Tuning a minibinder against a winged helix-turn-helix regulator

The starting design is a 69-residue, three-helix minibinder that lays its first helix across a winged helix-turn-helix transcriptional regulator from Oceanipulchritudo coccoides. All structures and changes in binding here are computed predictions, not measurements.

Target sequence: MMRLLSHPERLKILCHLGVEGELNVGEILKRIPLSGSALSQHLAKLRKEGLVQTRKDRQTIYYRVGREDVMEILATLHGLYCEN

Starting binder: MSEEDFEDFLYAIRDLLSLAINDEDMFKKGEKVAEDFAKENPEASEEEYFKVAEETADKLVEEKRKENQ

The two are predicted to dock like this:
Amino acid sequence: MMRLLSHPERLKILCHLGVEGELNVGEILKRIPLSGSALSQHLAKLRKEGLVQTRKDRQTIYYRVGREDVMEILATLHGLYCEN
Amino acid sequence: MSEEDFEDFLYAIRDLLSLAINDEDMFKKGEKVAEDFAKENPEASEEEYFKVAEETADKLVEEKRKENQ
């Protein structure tokens, strides 16, 4: 399905998480030019689809890629899309 | 509001608050607002609760700044 291609910001979010392991919202915003609200909405969709998972460290939520098959796809695409 | 929608609402409040403050009392206030909103608005749309999350985060951040005068 081409759903990730219709949402380039969501693909970029996944790329950064795949390369870096885990990121919180502030760290993601340093890499992708989104508002906090827009990013929060993208993360909610990714979480509902099982594409990301969360871990809470004190008050901060860290996001990570939630599926091994997605990790393999991101590793393949790394040089094409994840480097801007 | 479904249980998944409520969790998304809580995530949105925490994420937005974490951009400006790192204060457990503010996160607890945010959770209280989310619980109250969900009870009062069981049929709220996803768009409505993200708007409320943003408004709540903005209000709590301003409250914290006034405490830090």
């Amino acid at each position: 399905m081409m759903r990730l291609l219709s949402h380039p910001e969501r693909l970029k979010i996944l790329c950064h998480l795949g390369v870096e392991g885990e990121l919180n919202v502030g760290e993601i915003l340093k890499r992708i030019p989104l508002s906090g609200s827009a990013l929060s909405q993208h993360l909610a969709k990714l979480r509902k689809e099982g594409l990301v998972q969360t871990r809470k460290d004190r008050q901060t939520i860290y996001y990570r890629v939630g599926r091994e098959d997605v990790m393999e796809i991101l590793a393949t695409l790394h040089g094409l899309y994840c480097e801007n | 509001m479904s249980e998944e929608d409520f969790e998304d609402f809580l995530y949105a409040i925490r994420d937005l608050l974490s951009l400006a403050i790192n204060d457990e009392d503010m996160f607890k206030k945010g959770e209280k607002v989310a619980e109250d909103f969900a009870k009062e608005n069981p049929e709220a749309s996803e768009e409505e609760y993200f708007k409320v999350a943003e408004e709540t985060a903005d209000k709590l951040v301003e409250e914290k700044r006034k405490e830090n005068q």

On binder helix 1, Asp5, Glu7 and Asp8 face the target's basic Arg47 and Lys48. Further along, the binder's Tyr11, Arg14 and Asp15 meet a strand surface that includes target Thr54, Lys56, Ile61 and Tyr63, while its Leu16 and Leu19 rest against target helices. Binder helix 2 puts Phe27 beside the target's loop residue Gln59. Helix 3 supplies Glu46, paired with target Lys45, and Phe50, lying over target Ser40, Gln41 and Ala44.

In each step, the replacements are made in the binder, on the running best, and judged against it.

1. Following D5L+F27E, the binder is predicted to bind about as strongly as before. Leu5 cannot keep the salt bridge that Asp5 makes with target Lys48, and it finds no lasting partner. Glu27 leans on target Gln59 just as Phe27 does. Neither that salt bridge nor the ring looks essential, although the two effects could be cancelling. The starting design remains the running best.

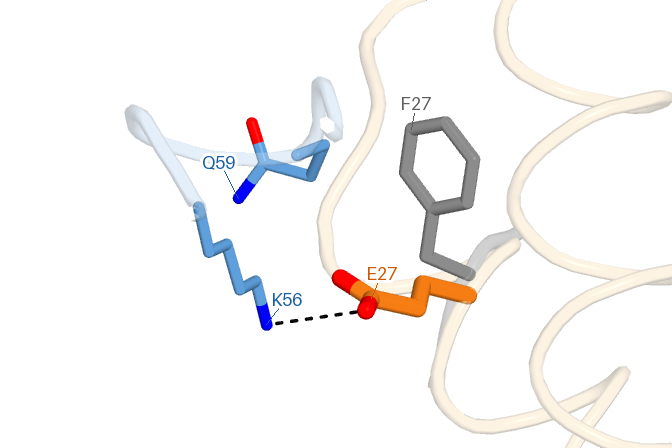
F27E near target Lys56 and Gln59, with the old side chain gray, the new one orange and target residues blue, as in every close-up. Dashes in these pictures mark polar contacts in a single prediction; the text follows the consensus of the predictions, so the two can differ.

2. As far as predicted binding goes, Y11F+F50K is severely detrimental. The variant cannot be placed reliably, so only the old contacts can guide us. Phe11 lacks the hydroxyl with which Tyr11 can hydrogen-bond to target Thr54, and Lys50 puts a flexible, charged chain where a ring covers target Ser40, Gln41 and Ala44. Either could be responsible, and neither is kept.

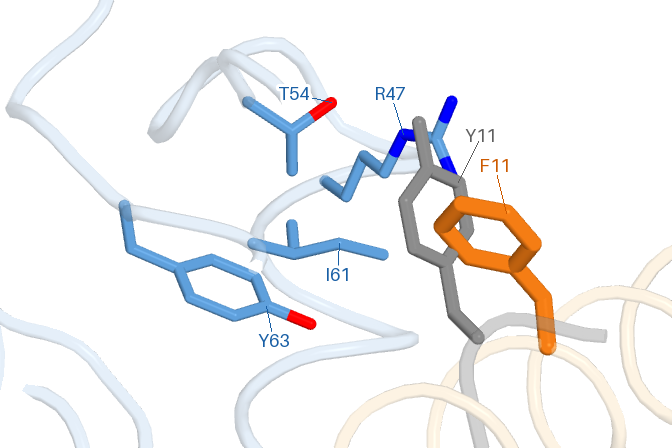
Y11F among target Arg47, Thr54, Ile61 and Tyr63.

3. Summary for S18R: a predicted setback. Ser18 has no persistent contact with the target, and with arginine there the binding position becomes uncertain. The contacts don't explain the loss, though a long cation may be awkward near a target face that is already basic. Ser18 stays.

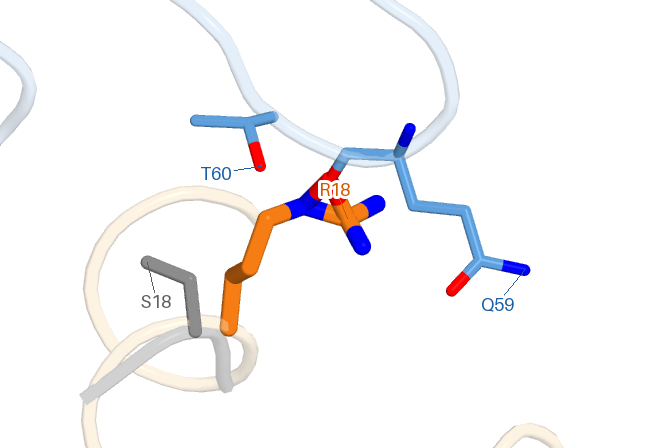
S18R beside target Gln59 and Thr60.

4. The model estimates that D15Y+F50Q greatly diminishes binding. Asp15 sits against target Val25 and Tyr63 and hydrogen-bonds to the latter, in a spot where tyrosine may be too bulky. Gln50 meanwhile gives up the flat, nonpolar face of Phe50. No dependable arrangement emerges to separate these possibilities, and the pair is dropped.

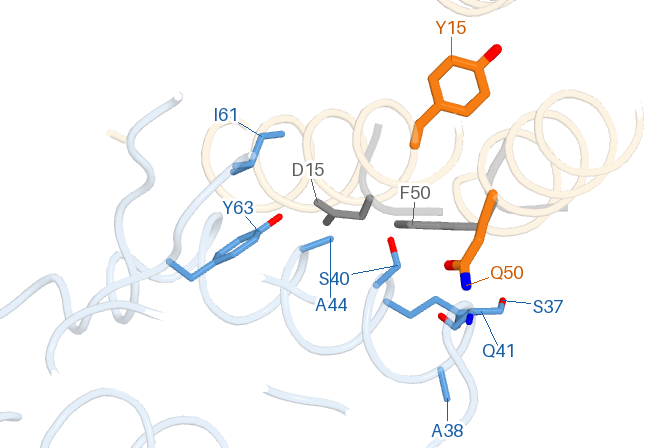
D15Y+F50Q overlaid on the earlier design's pose, with target residues including Ser40, Gln41, Ala44 and Tyr63.

5. The expected affinity for D8S+D15T is compromised. Asp8 forms salt bridges with target Arg47 and Lys48, which neutral serine cannot do, and threonine is an imperfect stand-in for the Asp15 carboxylate at target Tyr63. Stripping negative charge from this face plausibly hurts, but the new contacts are too uncertain to read. Both aspartates are retained.

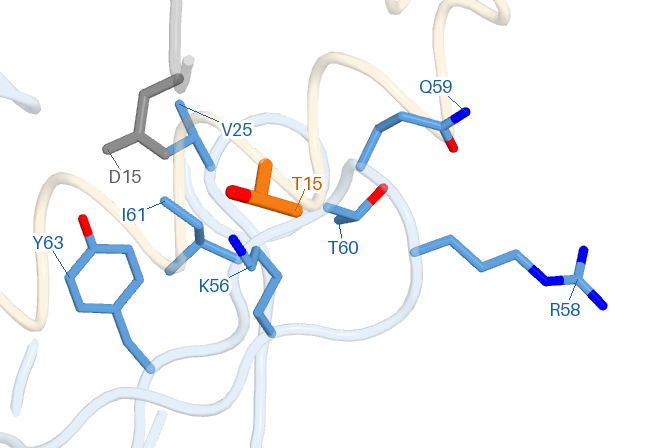
D15T overlaid on the earlier design's pose, with target residues including Val25, Ile61 and Tyr63.

6. With Y11K+L16Q, the binder is likely far looser than the running best. Lys11 would bring positive charge to where Tyr11 lies against target Arg47, Thr54 and Ile61. Gln16 would put a polar amide where leucine covers target Gly36, whose lack of a side chain allows close approach. Both are guesses, since the complex has no trustworthy geometry, and the variant is discarded.

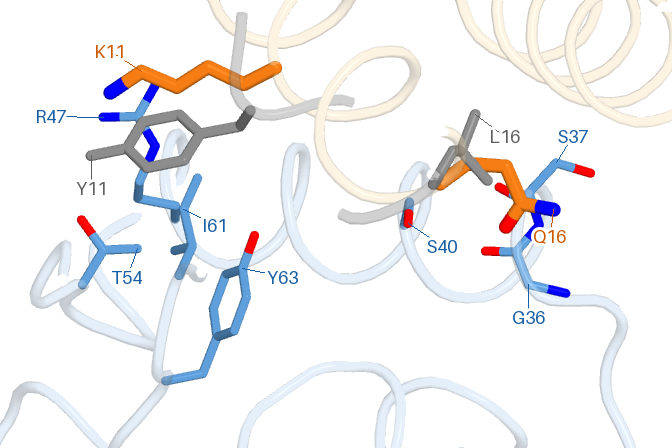
Y11K+L16Q with target Gly36, Ser37, Ser40, Arg47, Thr54, Ile61 and Tyr63.

7. Following D25E, the computed binding is essentially unchanged. The binder's position 25 is on helix 2 and makes no sustained target contact as either aspartate or glutamate. Lengthening an acid away from the interface would be expected to matter little. The replacement is not carried forward.

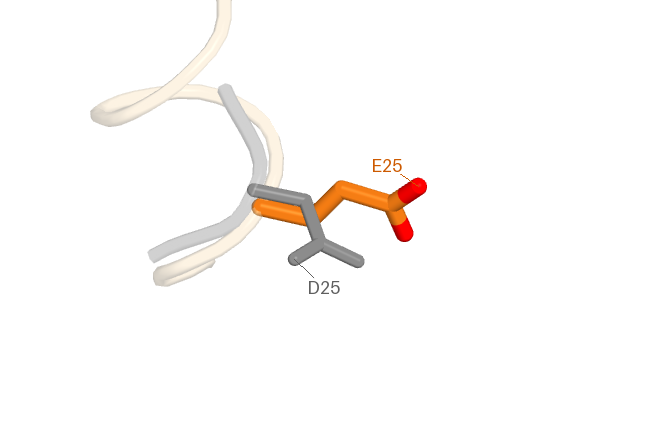
D25E, with no target residue close enough to be drawn.

8. For predicted binding, Y11Q+F27Q is roughly neutral. Gln11 gives up the tyrosine's contacts with target Arg47 and Thr54, but still touches Ile61 and now hydrogen-bonds to Tyr63. Gln27 keeps the contact with target Gln59. It seems that position 11 can do without a ring when another polar interaction is available. The running best is still the starting design.

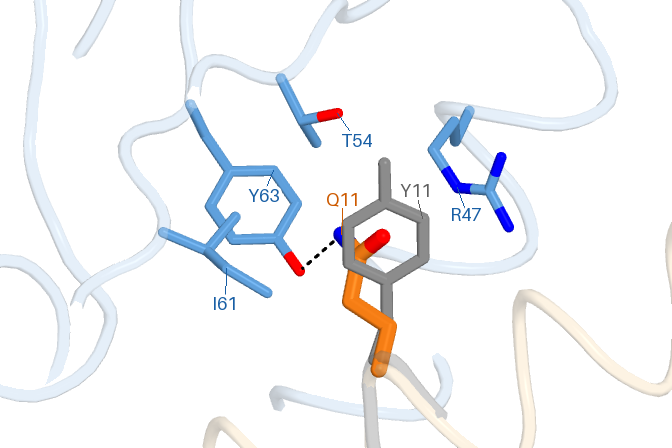
Y11Q among target Arg47, Thr54, Ile61 and Tyr63.

9. The verdict on F27V is a predicted setback, and the binder loses its well-defined placement. Phenylalanine, glutamate and glutamine at this position all reach target Gln59, so aromaticity is unlikely to be the issue. Valine is shorter and branches near the backbone, which may deny it that reach or suit helix 2 poorly. Phe27 stays.

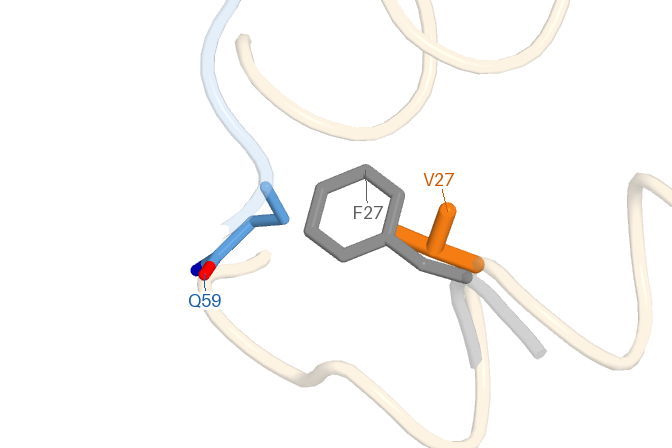
F27V next to target Gln59.

10. The model estimates that D8Y+E54P diminishes binding. Tyr8 removes the charge that pairs with target Arg47 and Lys48 and adds bulk beside Ala44. The binder's Glu54 only grazes target Ser37, but proline has no backbone NH and could disrupt helix 3. With the docking unresolved, the blame cannot be divided, and neither replacement is adopted.

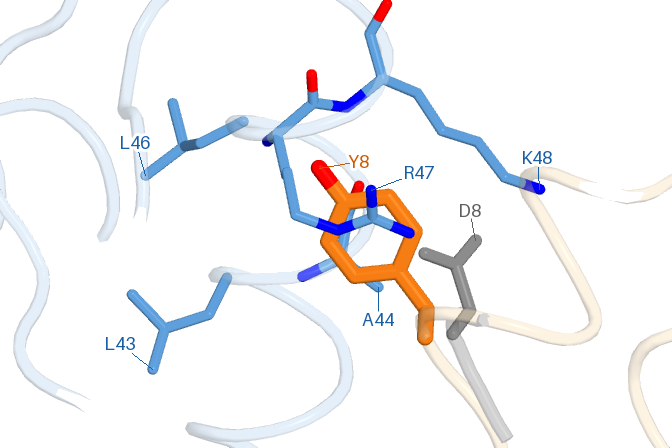
D8Y overlaid on the earlier design's pose, with target residues including Ala44, Arg47 and Lys48.

11. The expected affinity for R14Y is greatly improved. Arg14 hydrogen-bonds to the backbone of target Gln59 and touches Ile61, but holds its positive charge close to target Lys56. Tyr14 instead lies against Lys56 and keeps Ile61. The likely reason for the gain is that repulsion gives way to a neutral ring resting along the lysine's hydrocarbon stretch. It comes despite losing the backbone hydrogen bond, Tyr11's contact with target Arg47 and hydrogen bond to Thr54, and Phe50's contact with target Ser40. This becomes the running best.

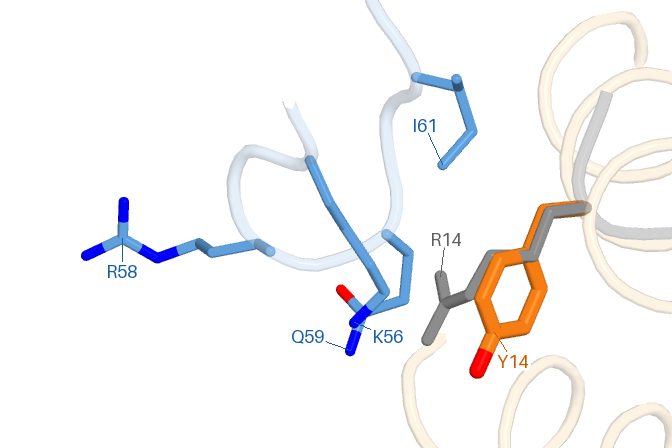
R14Y with target Lys56, Arg58, Gln59 and Ile61.

12. With S18R, now alongside Tyr14, the binder is likely much looser than the running best. This time Arg18 is seen touching and hydrogen-bonding to target Thr60, where serine has no regular partner. Those contacts don't account for the result, and they show that a new hydrogen bond need not be a net gain. Arginine has now fared poorly here in both backgrounds, so Ser18 remains.

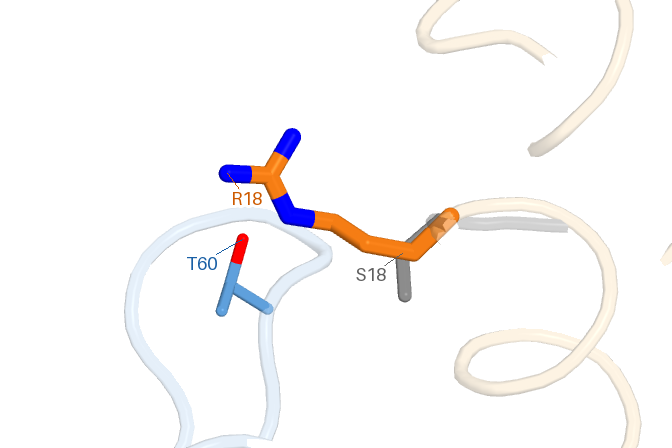
S18R beside target Thr60.

13. Following K32E+F50K, the binder is predicted to bind far more weakly, and its orientation is unclear. The binder's Lys32 has no stable target contact, whereas Phe50 covers target Gln41 and Ala44. That makes F50K, shared with step 2, the stronger suspect, although reversing the charge at position 32 could affect the binder's own fold. The pair is rejected.

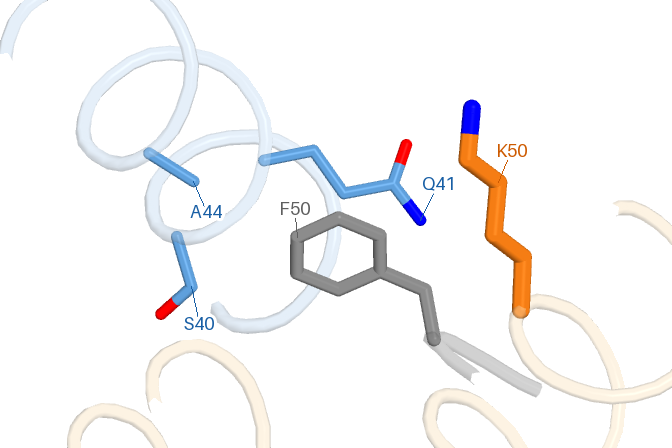
F50K facing target Ser40, Gln41 and Ala44.

14. In terms of computed binding, E7Y+F50S is highly detrimental. Tyr7 cannot form the salt bridge between Glu7 and target Arg47, and serine is too small to cover target Gln41 and Ala44 as Phe50 does. No convincing complex is found. Each variant so far that removes Phe50 suffers badly, though always with a second replacement present. Neither change is kept.

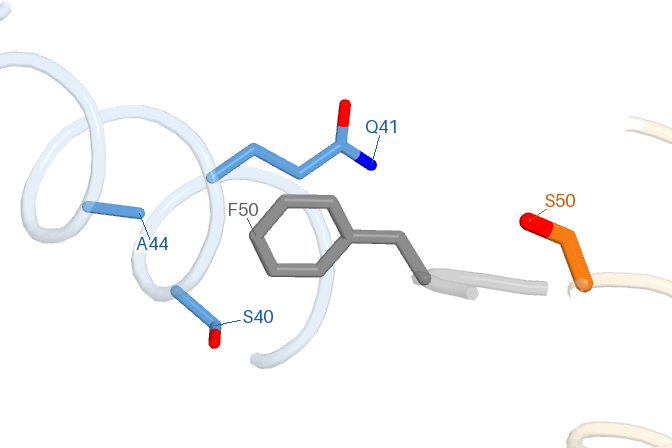
F50S overlaid on the earlier design's pose, with target Ser40, Gln41 and Ala44.

15. Summary for E7A+A12K: a large predicted setback. Ala7 again forfeits the salt bridge to target Arg47. Ala12 just brushes target Ser40, and lysine may be too large there, besides making helix 1 less acidic. The variant's placement is too doubtful to tell which matters more, and the running best stands.

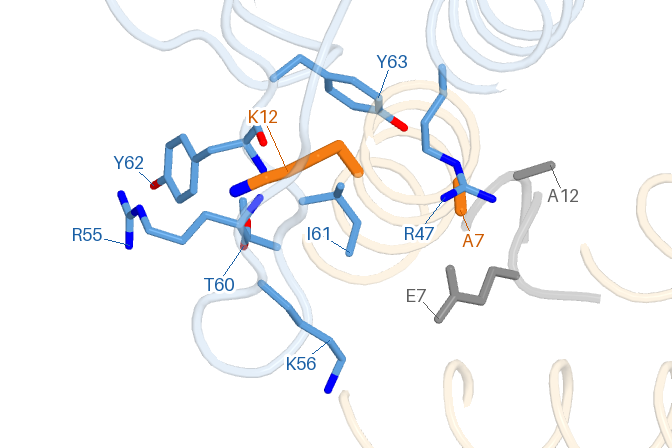
E7A+A12K overlaid on the earlier design's pose, with target residues including Arg47, Lys56, Ile61 and Tyr63.

16. The model estimates that Y11H+N68D boosts binding. His11 keeps the contacts with target Thr54 and Ile61 and restores the hydrogen bond to Thr54 lost in step 11. Elsewhere, the binder's Tyr14 gains a hydrogen bond to target Lys56 and a contact with Gln59, and its Tyr49 hydrogen-bonds to target Lys48. The smaller ring may let the interface settle more closely. Position 68 stays clear of the target, but its added negative charge could help, so histidine cannot take sole credit. Both replacements enter the running best.

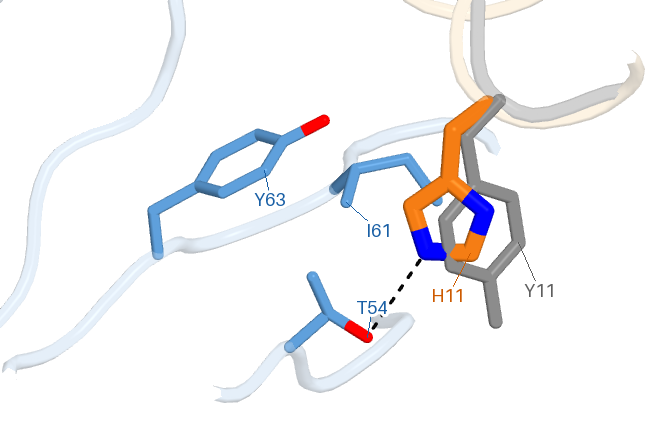
Y11H with target Thr54, Ile61 and Tyr63.

17. The expected affinity for A12Q is compromised. Gln12 presses against target Ser40, which alanine only skims, while the binder's Asp15 gains a hydrogen bond to Ser40 and its Leu16 a contact with target Ser37. However, Asp8 loses its salt bridge to target Lys48, and Phe50 its contact with Ser40, which the running best has regained. The larger side chain seems to shift the binder into a poorer compromise. Ala12 stays.

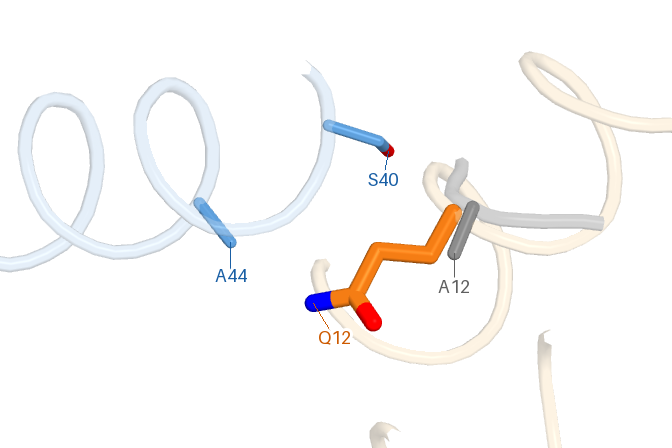
A12Q beside target Ser40 and Ala44.

The overall best is the design from step 16, carrying Y11H+R14Y+N68D. It is predicted to bind far better than the start, with a confidently modelled interface.

Final binder: MSEEDFEDFLHAIYDLLSLAINDEDMFKKGEKVAEDFAKENPEASEEEYFKVAEETADKLVEEKRKEDQ

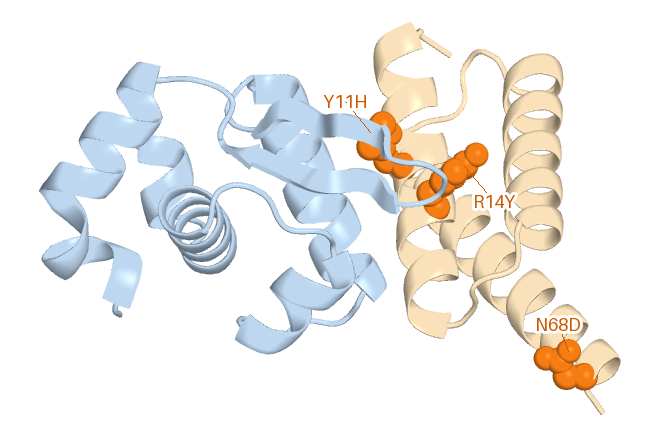
The whole final complex, with the target pale blue, the binder pale orange and the side chains that differ from the start as orange spheres.

So what does this target want? The predictions favor an uncharged ring at binder position 14, against target Lys56; tyrosine there is the one gain isolated to a single replacement. At position 11 they favor a side chain that can both touch target Ile61 and hydrogen-bond nearby, with histidine present in the best design and glutamine apparently tolerated.

They also favor keeping acids at binder positions 7 and 8 for target Arg47 and Lys48, Asp15 for target Tyr63, leucine at 16 over target Gly36, and phenylalanine at 50 over target Ser40, Gln41 and Ala44. That evidence comes from paired replacements, so each individual role is an inference. The binder's Leu19, against target Val25 and Leu29, and its Glu46, paired with target Lys45, persist but are untested. Asp5 looks more negotiable, and position 27 appears to accept several side chains long enough to reach target Gln59.

The predictions argue against positive charge beside target Lys56 and, on the binder, against arginine at 18, valine at 27 and larger residues in place of Ala12.